Student: Which protein are we trying to bind, and how does the starting design sit on it? The target's sequence: MSSRTFQLYDLRVEVQSPKDSRPMLCSSQPGDYFELKGEVLTLPPGQGFSVYSLGSVLPLLPAKQRSTSQADWMSREDVLACPDPACGSTMKVIRTAVSTWEQKETGEVVLLEKKAL
The starting binder's sequence: NEEYDDLLGLYQYSMRIFDATQAFFRALIRMLIRNGGPKRHLRMAKATYRKLKRTRRMFERNMDAQLRELQ

In silico complex, binder last:
């Protein structure tokens, strides 16, 4: 057996206004965002993020953090709808950095490199 | 094969998150109905739950297709 390297993306998930100027029916504002770096989710100081919006994307985030060989939908930086179908707002999932990690034979995982995208 | 096992692990991990988030919103819906919570919150909780179910099905189809391609 040998150690393996693997890559994970940092993500930014950002609320965008409706394209057709419909009023947003969620409590978010355009530009509200969170970041996901490894397993740690962060928000700007003083900013909230809708629990409904977060909940709707949360199960997809591990897949968005990895390069897969492919589903077109999973490999694109893509725009996800607000869970309320009457709300025209969206969330853009952006890969903002890529980290290269090594998993050693012992099970230890160490960061080798990180690059901004 | 290693790529297959990695993708299967991701699939299984993501499905556990779908399970947990759907359970959360199902419980939230029940609580809002029982306690007479604001109509907007009930509407959003229901909408989120329905979207999670649709997203899960699309994710499953995507992952099943990728796993078949690796065999």
């Amino acid at each position: 057996m040998s150690s393996r390297t693997f890559q994970l993306y940092d993500l930014r998930v950002e609320v965008q206004s409706p394209k057709d100027s419909r009023p947003m029916l969620c409590s978010s504002q355009p530009g509200d965002y969170f970041e996901l770096k490894g397993e740690v989710l962060t928000l700007p100081p003083g900013q909230g993020f809708s629990v409904y919006s977060l909940g709707s994307v949360l199960p997809l985030l591990p897949a968005k953090q990895r390069s897969t060989s492919q589903a077109d939908w999973m490999s694109r930086e893509d725009v996800l709808a607000c869970p309320d179908p009457a709300c025209g707002s969206t969330m853009k999932v952006i890969r903002t950095a890529v980290s290269t990690w090594e998993q050693k034979e012992t099970g230890e995982v160490v960061l080798l490199e990180k690059k901004a995208l | 094969n290693e790529e297959y096992d990695d993708l299967l692990g991701l699939y299984q991990y993501s499905m556990r998150i779908f399970d947990a988030t759907q359970a959360f919103f199902r419980a939230l819906i029940r609580m809002l109905i029982r306690n007479g919570g604001p109509k907007r919150h009930l509407r959003m909780a229901k909408a989120t739950y329905r979207k999670l179910k649709r997203t899960r099905r699309m994710f499953e189809r995507n992952m099943d297709a990728q796993l078949r391609e690796l065999q």

Tutor: The target is a TIGR04076 family protein from Tremellales, and the binder is a minibinder of 71 residues. All of this is computed, not measured: the structures are predictions, and a change counts as better or worse according to how the modelled interface is rated.

The binder lays two helices on the target. On helix 1, binder E2 and D6 form salt bridges with target R4, while L10, Y13, I17, F18 and T21 line up along target P59, P62 and their neighbors. F25 reaches target Y52 and G55. On helix 2, R40 hydrogen-bonds to the backbone of target L25, R43 pairs with D84, M44 and T48 rest on Y52, and L52 sits against S56 and P59. Further along, F59 meets target W73 and M74. So the center is mostly greasy, with charged contacts toward the edges.

Student: Trial 1 is E2→A. What does E2 do, and what follows when it goes?

Tutor: E2 lies against target R4 and forms a salt bridge with it. Predicted binding is essentially unchanged, so the working design stays as it was. A2 hardly reaches R4, though binder H41 gains a hydrogen bond to target Y52. Perhaps D6, which also pairs with R4, makes E2's charge dispensable.

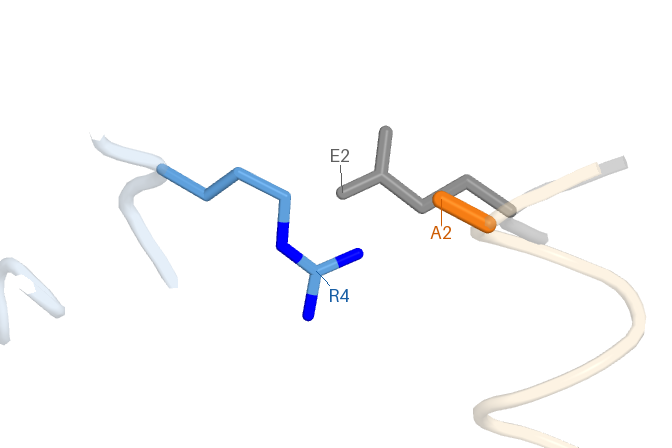
Binder change E2→A beside target R4, with the old side chain gray, the new one orange and the target blue. Each close-up shows one of several predicted models, with close polar atoms joined by dashes; the description keeps to bonds found in a majority of the models.

Student: Trial 2 makes three changes to the working design: S14→T/K51→S/N62→S. What were those residues touching?

Tutor: S14 only grazes target P59 and P62, K51 lies along P83, and N62 is at the fringe of D72 and M74. The trio is predicted to be strongly deleterious and is dropped. S62 actually gains a hydrogen bond to D72 and contact with W73, but S51 loses P83, and binder L10 loses P62. Serine's short side chain may be too small to replace lysine's reach at 51, though the three changes can't be separated.

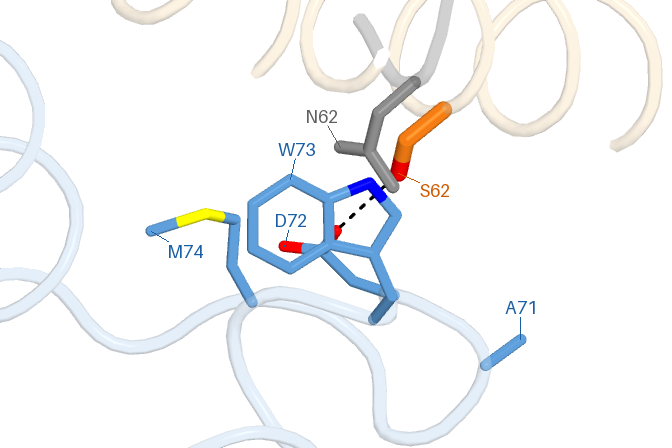
Binder change N62→S near target A71, D72, W73 and M74.

Student: Trial 3 is a single change, L52→Q, where L52 packs against target S56 and P59. Does a polar side chain work there?

Tutor: Predicted binding is reduced, plainly though not drastically, and L52 is kept. Q52 still touches P59 and hydrogen-bonds to the backbone of target G55, and H41 picks up a bond to Y52. A likely reason is that a polar side chain suits this greasy patch less well, and the new hydrogen bonds don't make up for it.

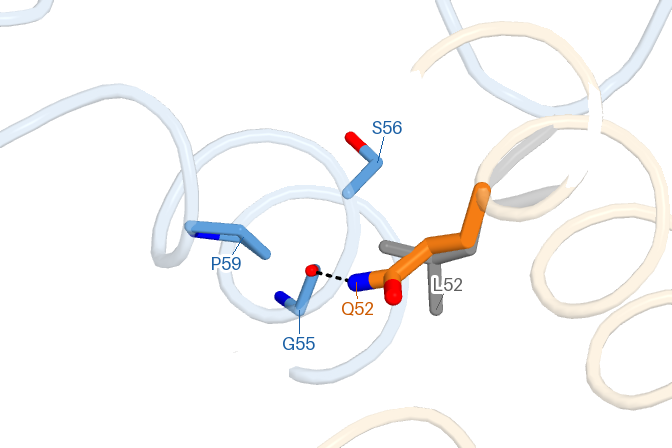
Binder change L52→Q near target G55, S56 and P59.

Student: Trial 4 combines Y13→F/S14→H/R40→K. What is at stake?

Tutor: Y13 packs on target P62, S14 brushes P59 and P62, and R40 holds the backbone of L25 by a hydrogen bond. Predicted binding is strongly reduced, so none of the three is kept. The model no longer places these residues with confidence, which leaves no contacts to explain the loss or to single out a culprit.

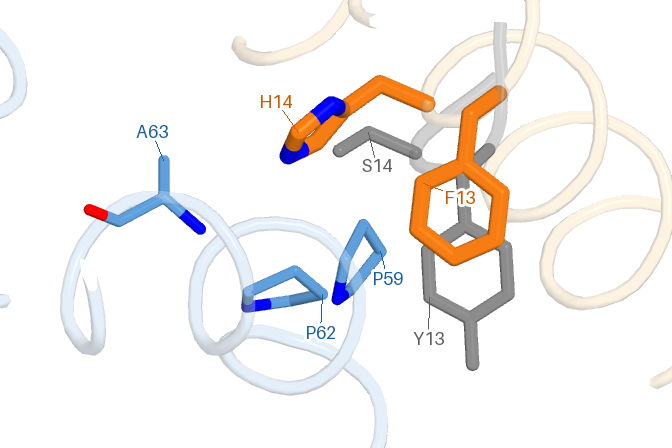
Binder changes Y13→F and S14→H near target P59, P62 and A63.

Student: Trial 5 is Y13→A/M44→L/L52→Y. Those residues touch P62, then Y52 and D84, then S56 and P59, don't they?

Tutor: Yes, all on the target. Together the changes are predicted to be strongly deleterious, and the working design stands. Here too the predicted complex is too uncertain to read. Trimming Y13 to alanine removes greasy surface and L52→Y adds bulk, so either could contribute, but nothing here isolates them.

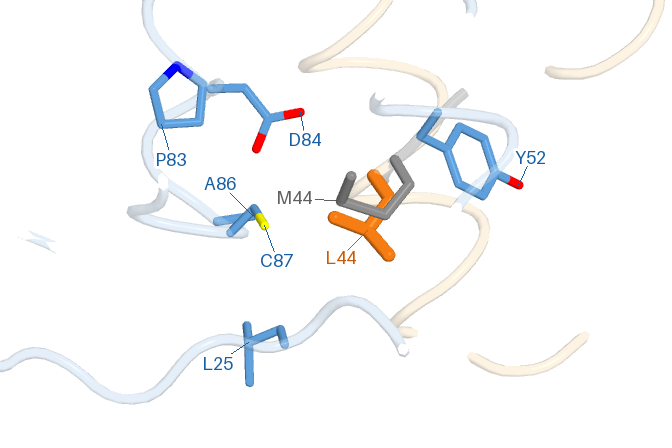
Binder change M44→L near target L25, Y52, P83, D84, A86 and C87.

Student: Trial 6 is F25→M/R40→W/R43→H. What do the original three contribute?

Tutor: F25 packs on target Y52 and G55, R40 bonds to the backbone of L25, and R43 makes a salt bridge with D84. Predicted binding is reduced, a plain step down, and the changes are discarded. M25 keeps Y52 but loses G55, W40 only skims S27, and H43 still hydrogen-bonds to D84. H41 gains contact with Y52. Tryptophan can't easily replace the hydrogen bond arginine made at 40, which may be part of the cost.

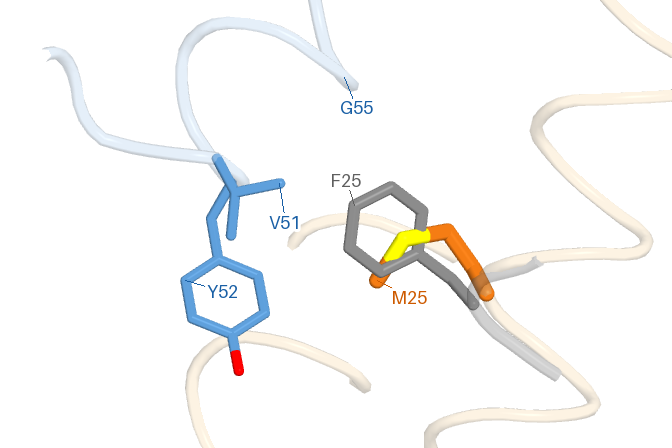
Binder change F25→M near target V51, Y52 and G55.

Student: Trial 7 is L10→N/A45→K/F59→M. Where do those sit?

Tutor: L10 packs on target P62, A63 and R66, A45 lies close to Y52 with little contact, and F59 covers W73 and M74. The set is predicted to be strongly deleterious and isn't carried forward. The pose is uncertain, so the contacts are silent. Putting polar asparagine where leucine met a greasy surface is a plausible weakness, but only one of three.

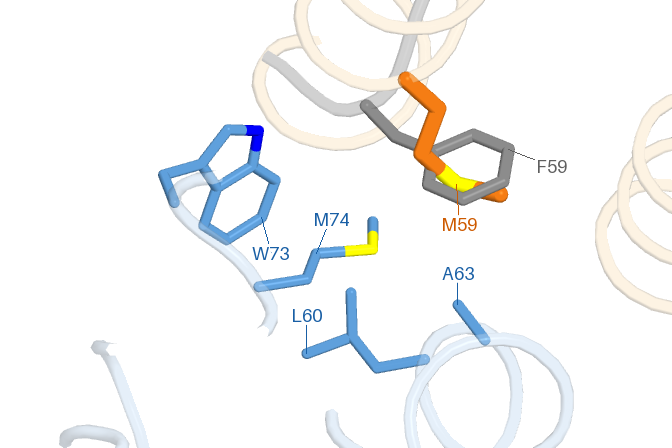
Binder change F59→M near target L60, A63, W73 and M74.

Student: Trial 8 changes only A45→V. Since A45 barely meets target Y52, might a larger side chain fill the space?

Tutor: Predicted binding is strongly reduced, and A45 stays. V45 does pack on Y52, and H41 now touches it too. Yet D6 loses its salt bridge with R4, R43 loses D84, and T48 loses S56. The likely reading is that the added bulk doesn't fit and pushes the helices out of register with the target.

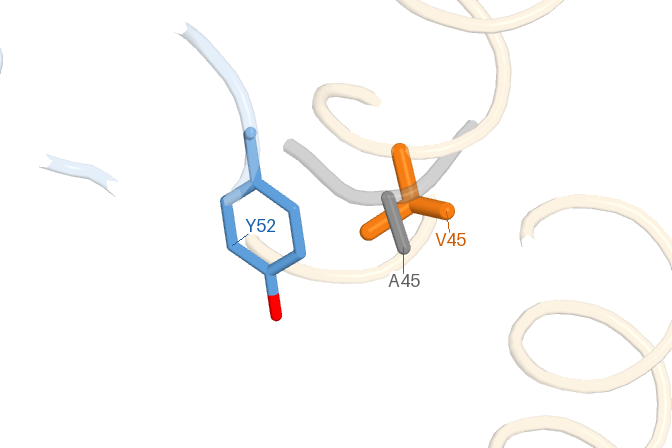
Binder change A45→V beside target Y52.

Student: Trial 9 is Y13→E/R30→D/K51→H. Y13 sits on P62 and K51 on P83, but what about R30?

Tutor: R30 has no steady contact with the target. Predicted binding is about unchanged, so the working design isn't replaced. E13 still lies on P62, H51 still covers P83, D30 touches nothing, and F18 adds contact with L60. The combination probably passes because the original contacts survive.

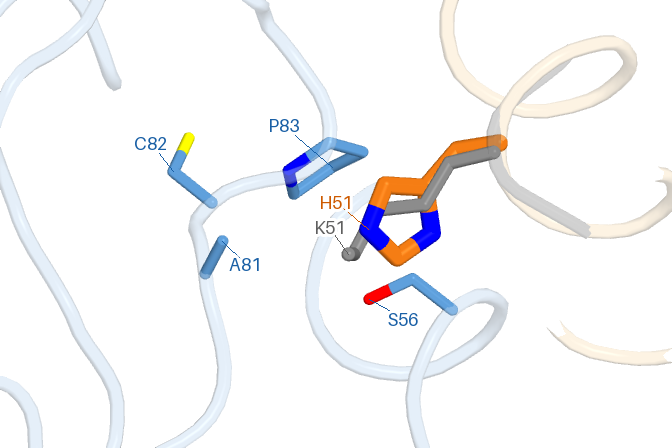
Binder change K51→H near target S56, A81, C82 and P83.

Student: Trial 10 is E2→M/A45→M/A47→N. What do the old residues touch?

Tutor: E2 pairs with target R4, A45 is near Y52, and A47 sits lightly by P83, D84 and P85. The trio is predicted to be strongly deleterious and is rejected. M2 moves to R66, M45 packs on Y52 and N47 on P85, while R43 loses D84 and T48 loses S56. Those two losses also followed A45→V, so bulk at 45 is a reasonable suspect, though not proven here.

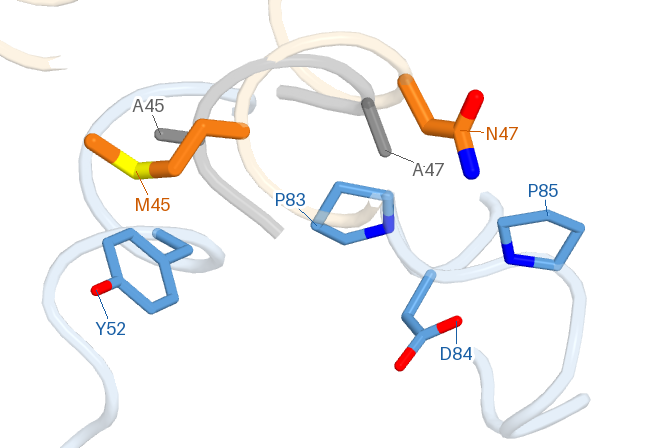
Binder changes A45→M and A47→N near target Y52, P83, D84 and P85.

Student: Trial 11 is E2→A/E3→Y/F18→V. F18 packs on target P59; does E3 touch anything?

Tutor: Nothing steadily. Predicted binding is strongly reduced, and the working design is unchanged. The pose can't be trusted, so there are no contacts to compare. E2→A alone made little difference, which points toward E3→Y, F18→V or the combination, without deciding among them.

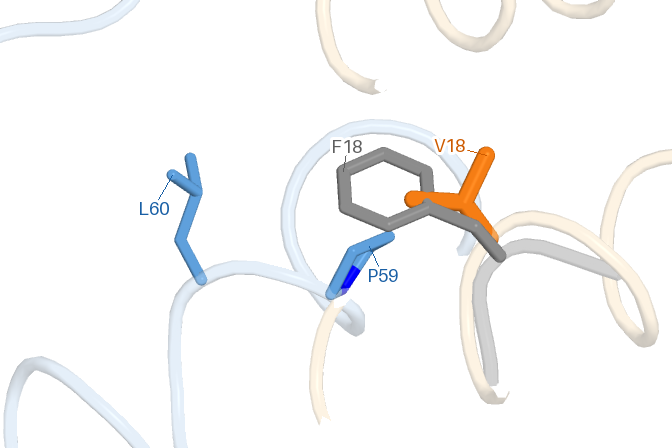
Binder change F18→V near target P59 and L60.

Student: Trial 12 is R40→Y on its own. R40 bonds to the backbone of target L25, so what does tyrosine do?

Tutor: Predicted binding is improved, and Y40 enters the working design. It packs on target C26 and hydrogen-bonds to the backbone of S27, while H41 gains a bond to Y52. Tyrosine probably suits this loop because it offers an aromatic face and a polar hydroxyl together.

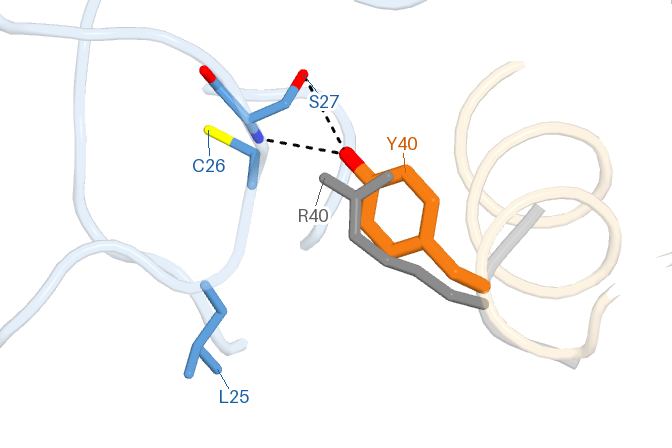
Binder change R40→Y near target L25, C26 and S27.

Student: Trial 13 starts from that Y40 design and makes E2→W/D6→Q/L7→R. What is being given up?

Tutor: Both acids' salt bridges with target R4, plus L7's slight touch on T68. The set is predicted to be beneficial, and all three changes join the working design. W2 spreads over R4, T5 and F6 and hydrogen-bonds to Q103. Q6 only grazes Q103, R7 lies lightly near S67, T68 and S69, and binder E69 gains a hydrogen bond to S69. Tryptophan's broad aromatic surface may outweigh the lost charge pairs, but the three changes aren't tested apart.

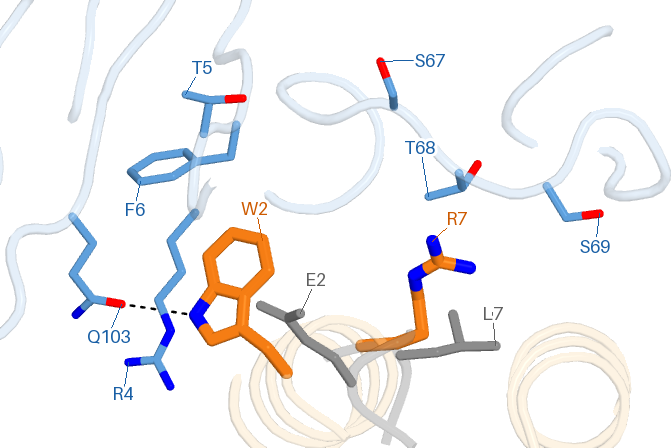
Binder changes E2→W and L7→R near target R4, T5, F6, S67, T68, S69 and Q103.

Student: Trial 14 is M44→K. M44 still rests on target Y52 and D84, so would a positive charge be useful beside that aspartate?

Tutor: Predicted binding is roughly unchanged, and M44 remains. K44 keeps both neighbors, adds a salt bridge with D84 and hydrogen-bonds to the backbone of L25. Meanwhile Y40 loses C26 and S27, and R43 loses its own bond to the L25 backbone. Gains and losses seem to cancel.

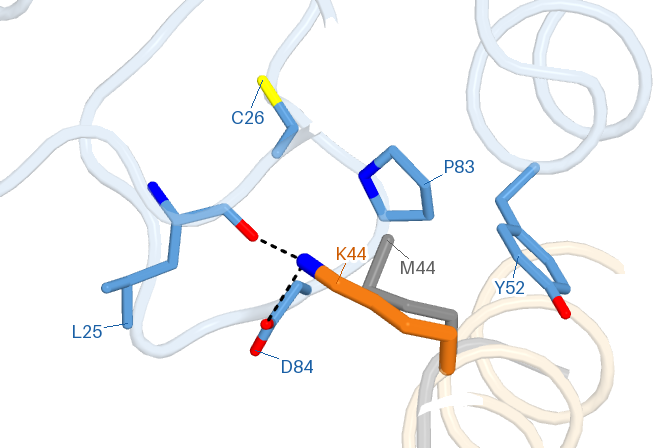
Binder change M44→K near target L25, C26, Y52, P83 and D84.

Student: Trial 15 tests F18→A alone, where F18 packs on P59. How much does that ring matter?

Tutor: A great deal, it seems: predicted binding is strongly reduced, and F18 is kept. A18 still touches P59, and L10 and Y11 pick up M74, with Y11 also bonding to D72. But W2 loses T5, F6 and Q103. Alanine probably offers too little greasy surface to hold helix 1 in place.

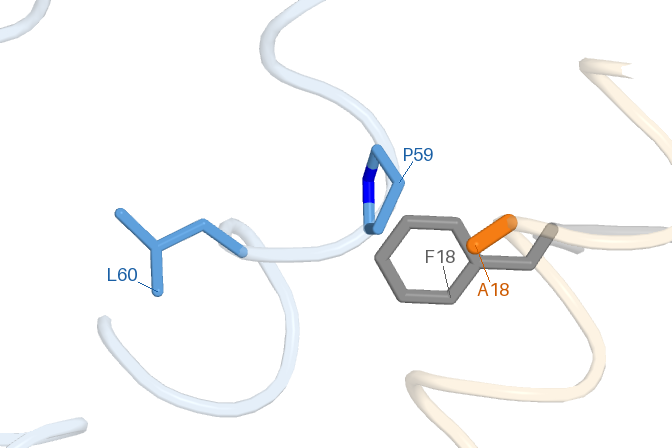
Binder change F18→A near target P59 and L60.

Student: Trial 16 is W2→E/T21→V/Y40→R, which puts the starting residues back at 2 and 40. What do the current ones hold?

Tutor: W2 covers R4, T5 and F6 and bonds to Q103, T21 touches P59, and Y40 holds C26 and the S27 backbone. The set is predicted to be strongly deleterious, so the working design stays. E2 finds no steady partner, and R40 returns to the L25 backbone. V21 gains G55, but I17 loses L58 and H41 loses Y52. Losing two aromatic contacts at once is the simplest explanation, though the changes came together.

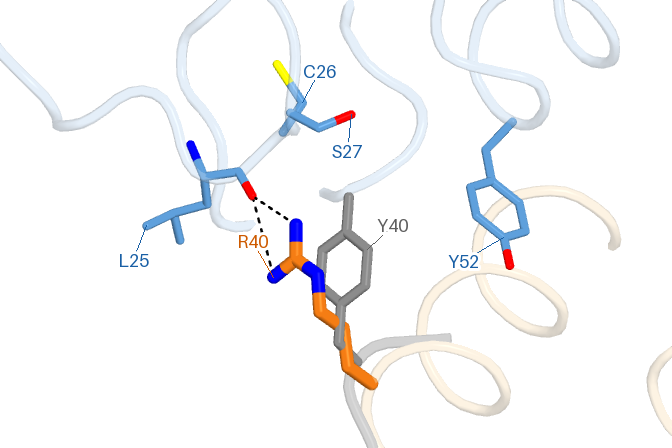
Binder change Y40→R near target L25, C26, S27 and Y52.

Student: Trial 17 is W2→D/L10→F/Y40→I. L10 packs on P62, A63 and R66; can a larger ring sit there while 2 and 40 also change?

Tutor: Predicted binding is strongly reduced, and nothing is carried forward. F10 keeps all three of L10's partners, yet D2 and I40 touch nothing steadily, and I17 loses L58 and P62. Aspartate lacks tryptophan's surface and isoleucine lacks tyrosine's hydroxyl, which may explain much of it, but F10's own effect stays unknown.

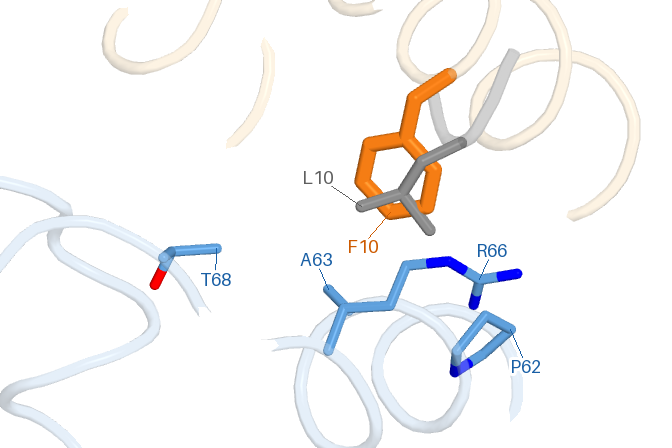
Binder change L10→F near target P62, A63, R66 and T68.

Student: So which design comes out best?

Tutor: The one reached in trial 13, carrying W2, Q6, R7 and Y40. Its predicted binding is far better than the starting design's, and its modelled interface is confident. The final binder's sequence: NWEYDQRLGLYQYSMRIFDATQAFFRALIRMLIRNGGPKYHLRMAKATYRKLKRTRRMFERNMDAQLRELQ

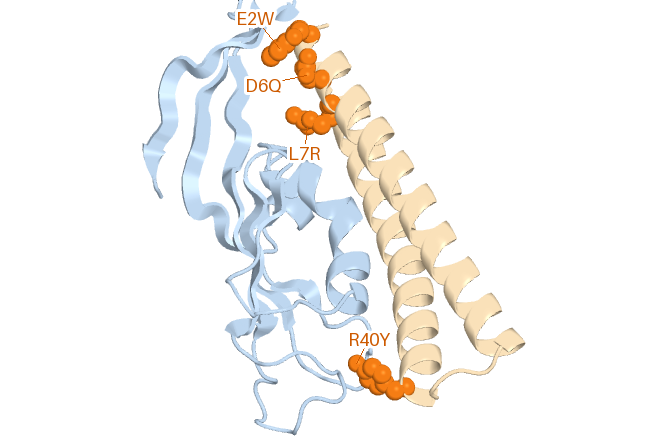
The whole final complex, target pale blue and binder pale orange, with side chains that differ from the start as orange spheres.

Student: What does this target want from a binder, then?

Tutor: The predictions favor a greasy spine with an aromatic anchor near each edge. Along target P59 and P62, F18 should keep its ring, since alanine alone costs a great deal. Position 52 favors leucine over polar glutamine. L10 and I17 belong to the same surface, but their own weight was never isolated.

At position 40, facing the loop at C26 and S27, tyrosine is the best choice seen; R, K, W and I all appear in weaker designs, though only the comparison with arginine is clean. At position 2, tryptophan over R4, T5 and F6 looks favorable, with the caveat that it arrived alongside Q6 and R7 and was only ever removed alongside other changes.

Keep position 45 small: valine alone is badly disfavored, and designs with M or K there also fare poorly. Other places are more forgiving. M44 can become lysine with little predicted effect, and E13 and H51 are tolerated together. The broader lesson is that a new contact isn't automatically a gain. Check whether it displaces the contacts already holding the helices in place.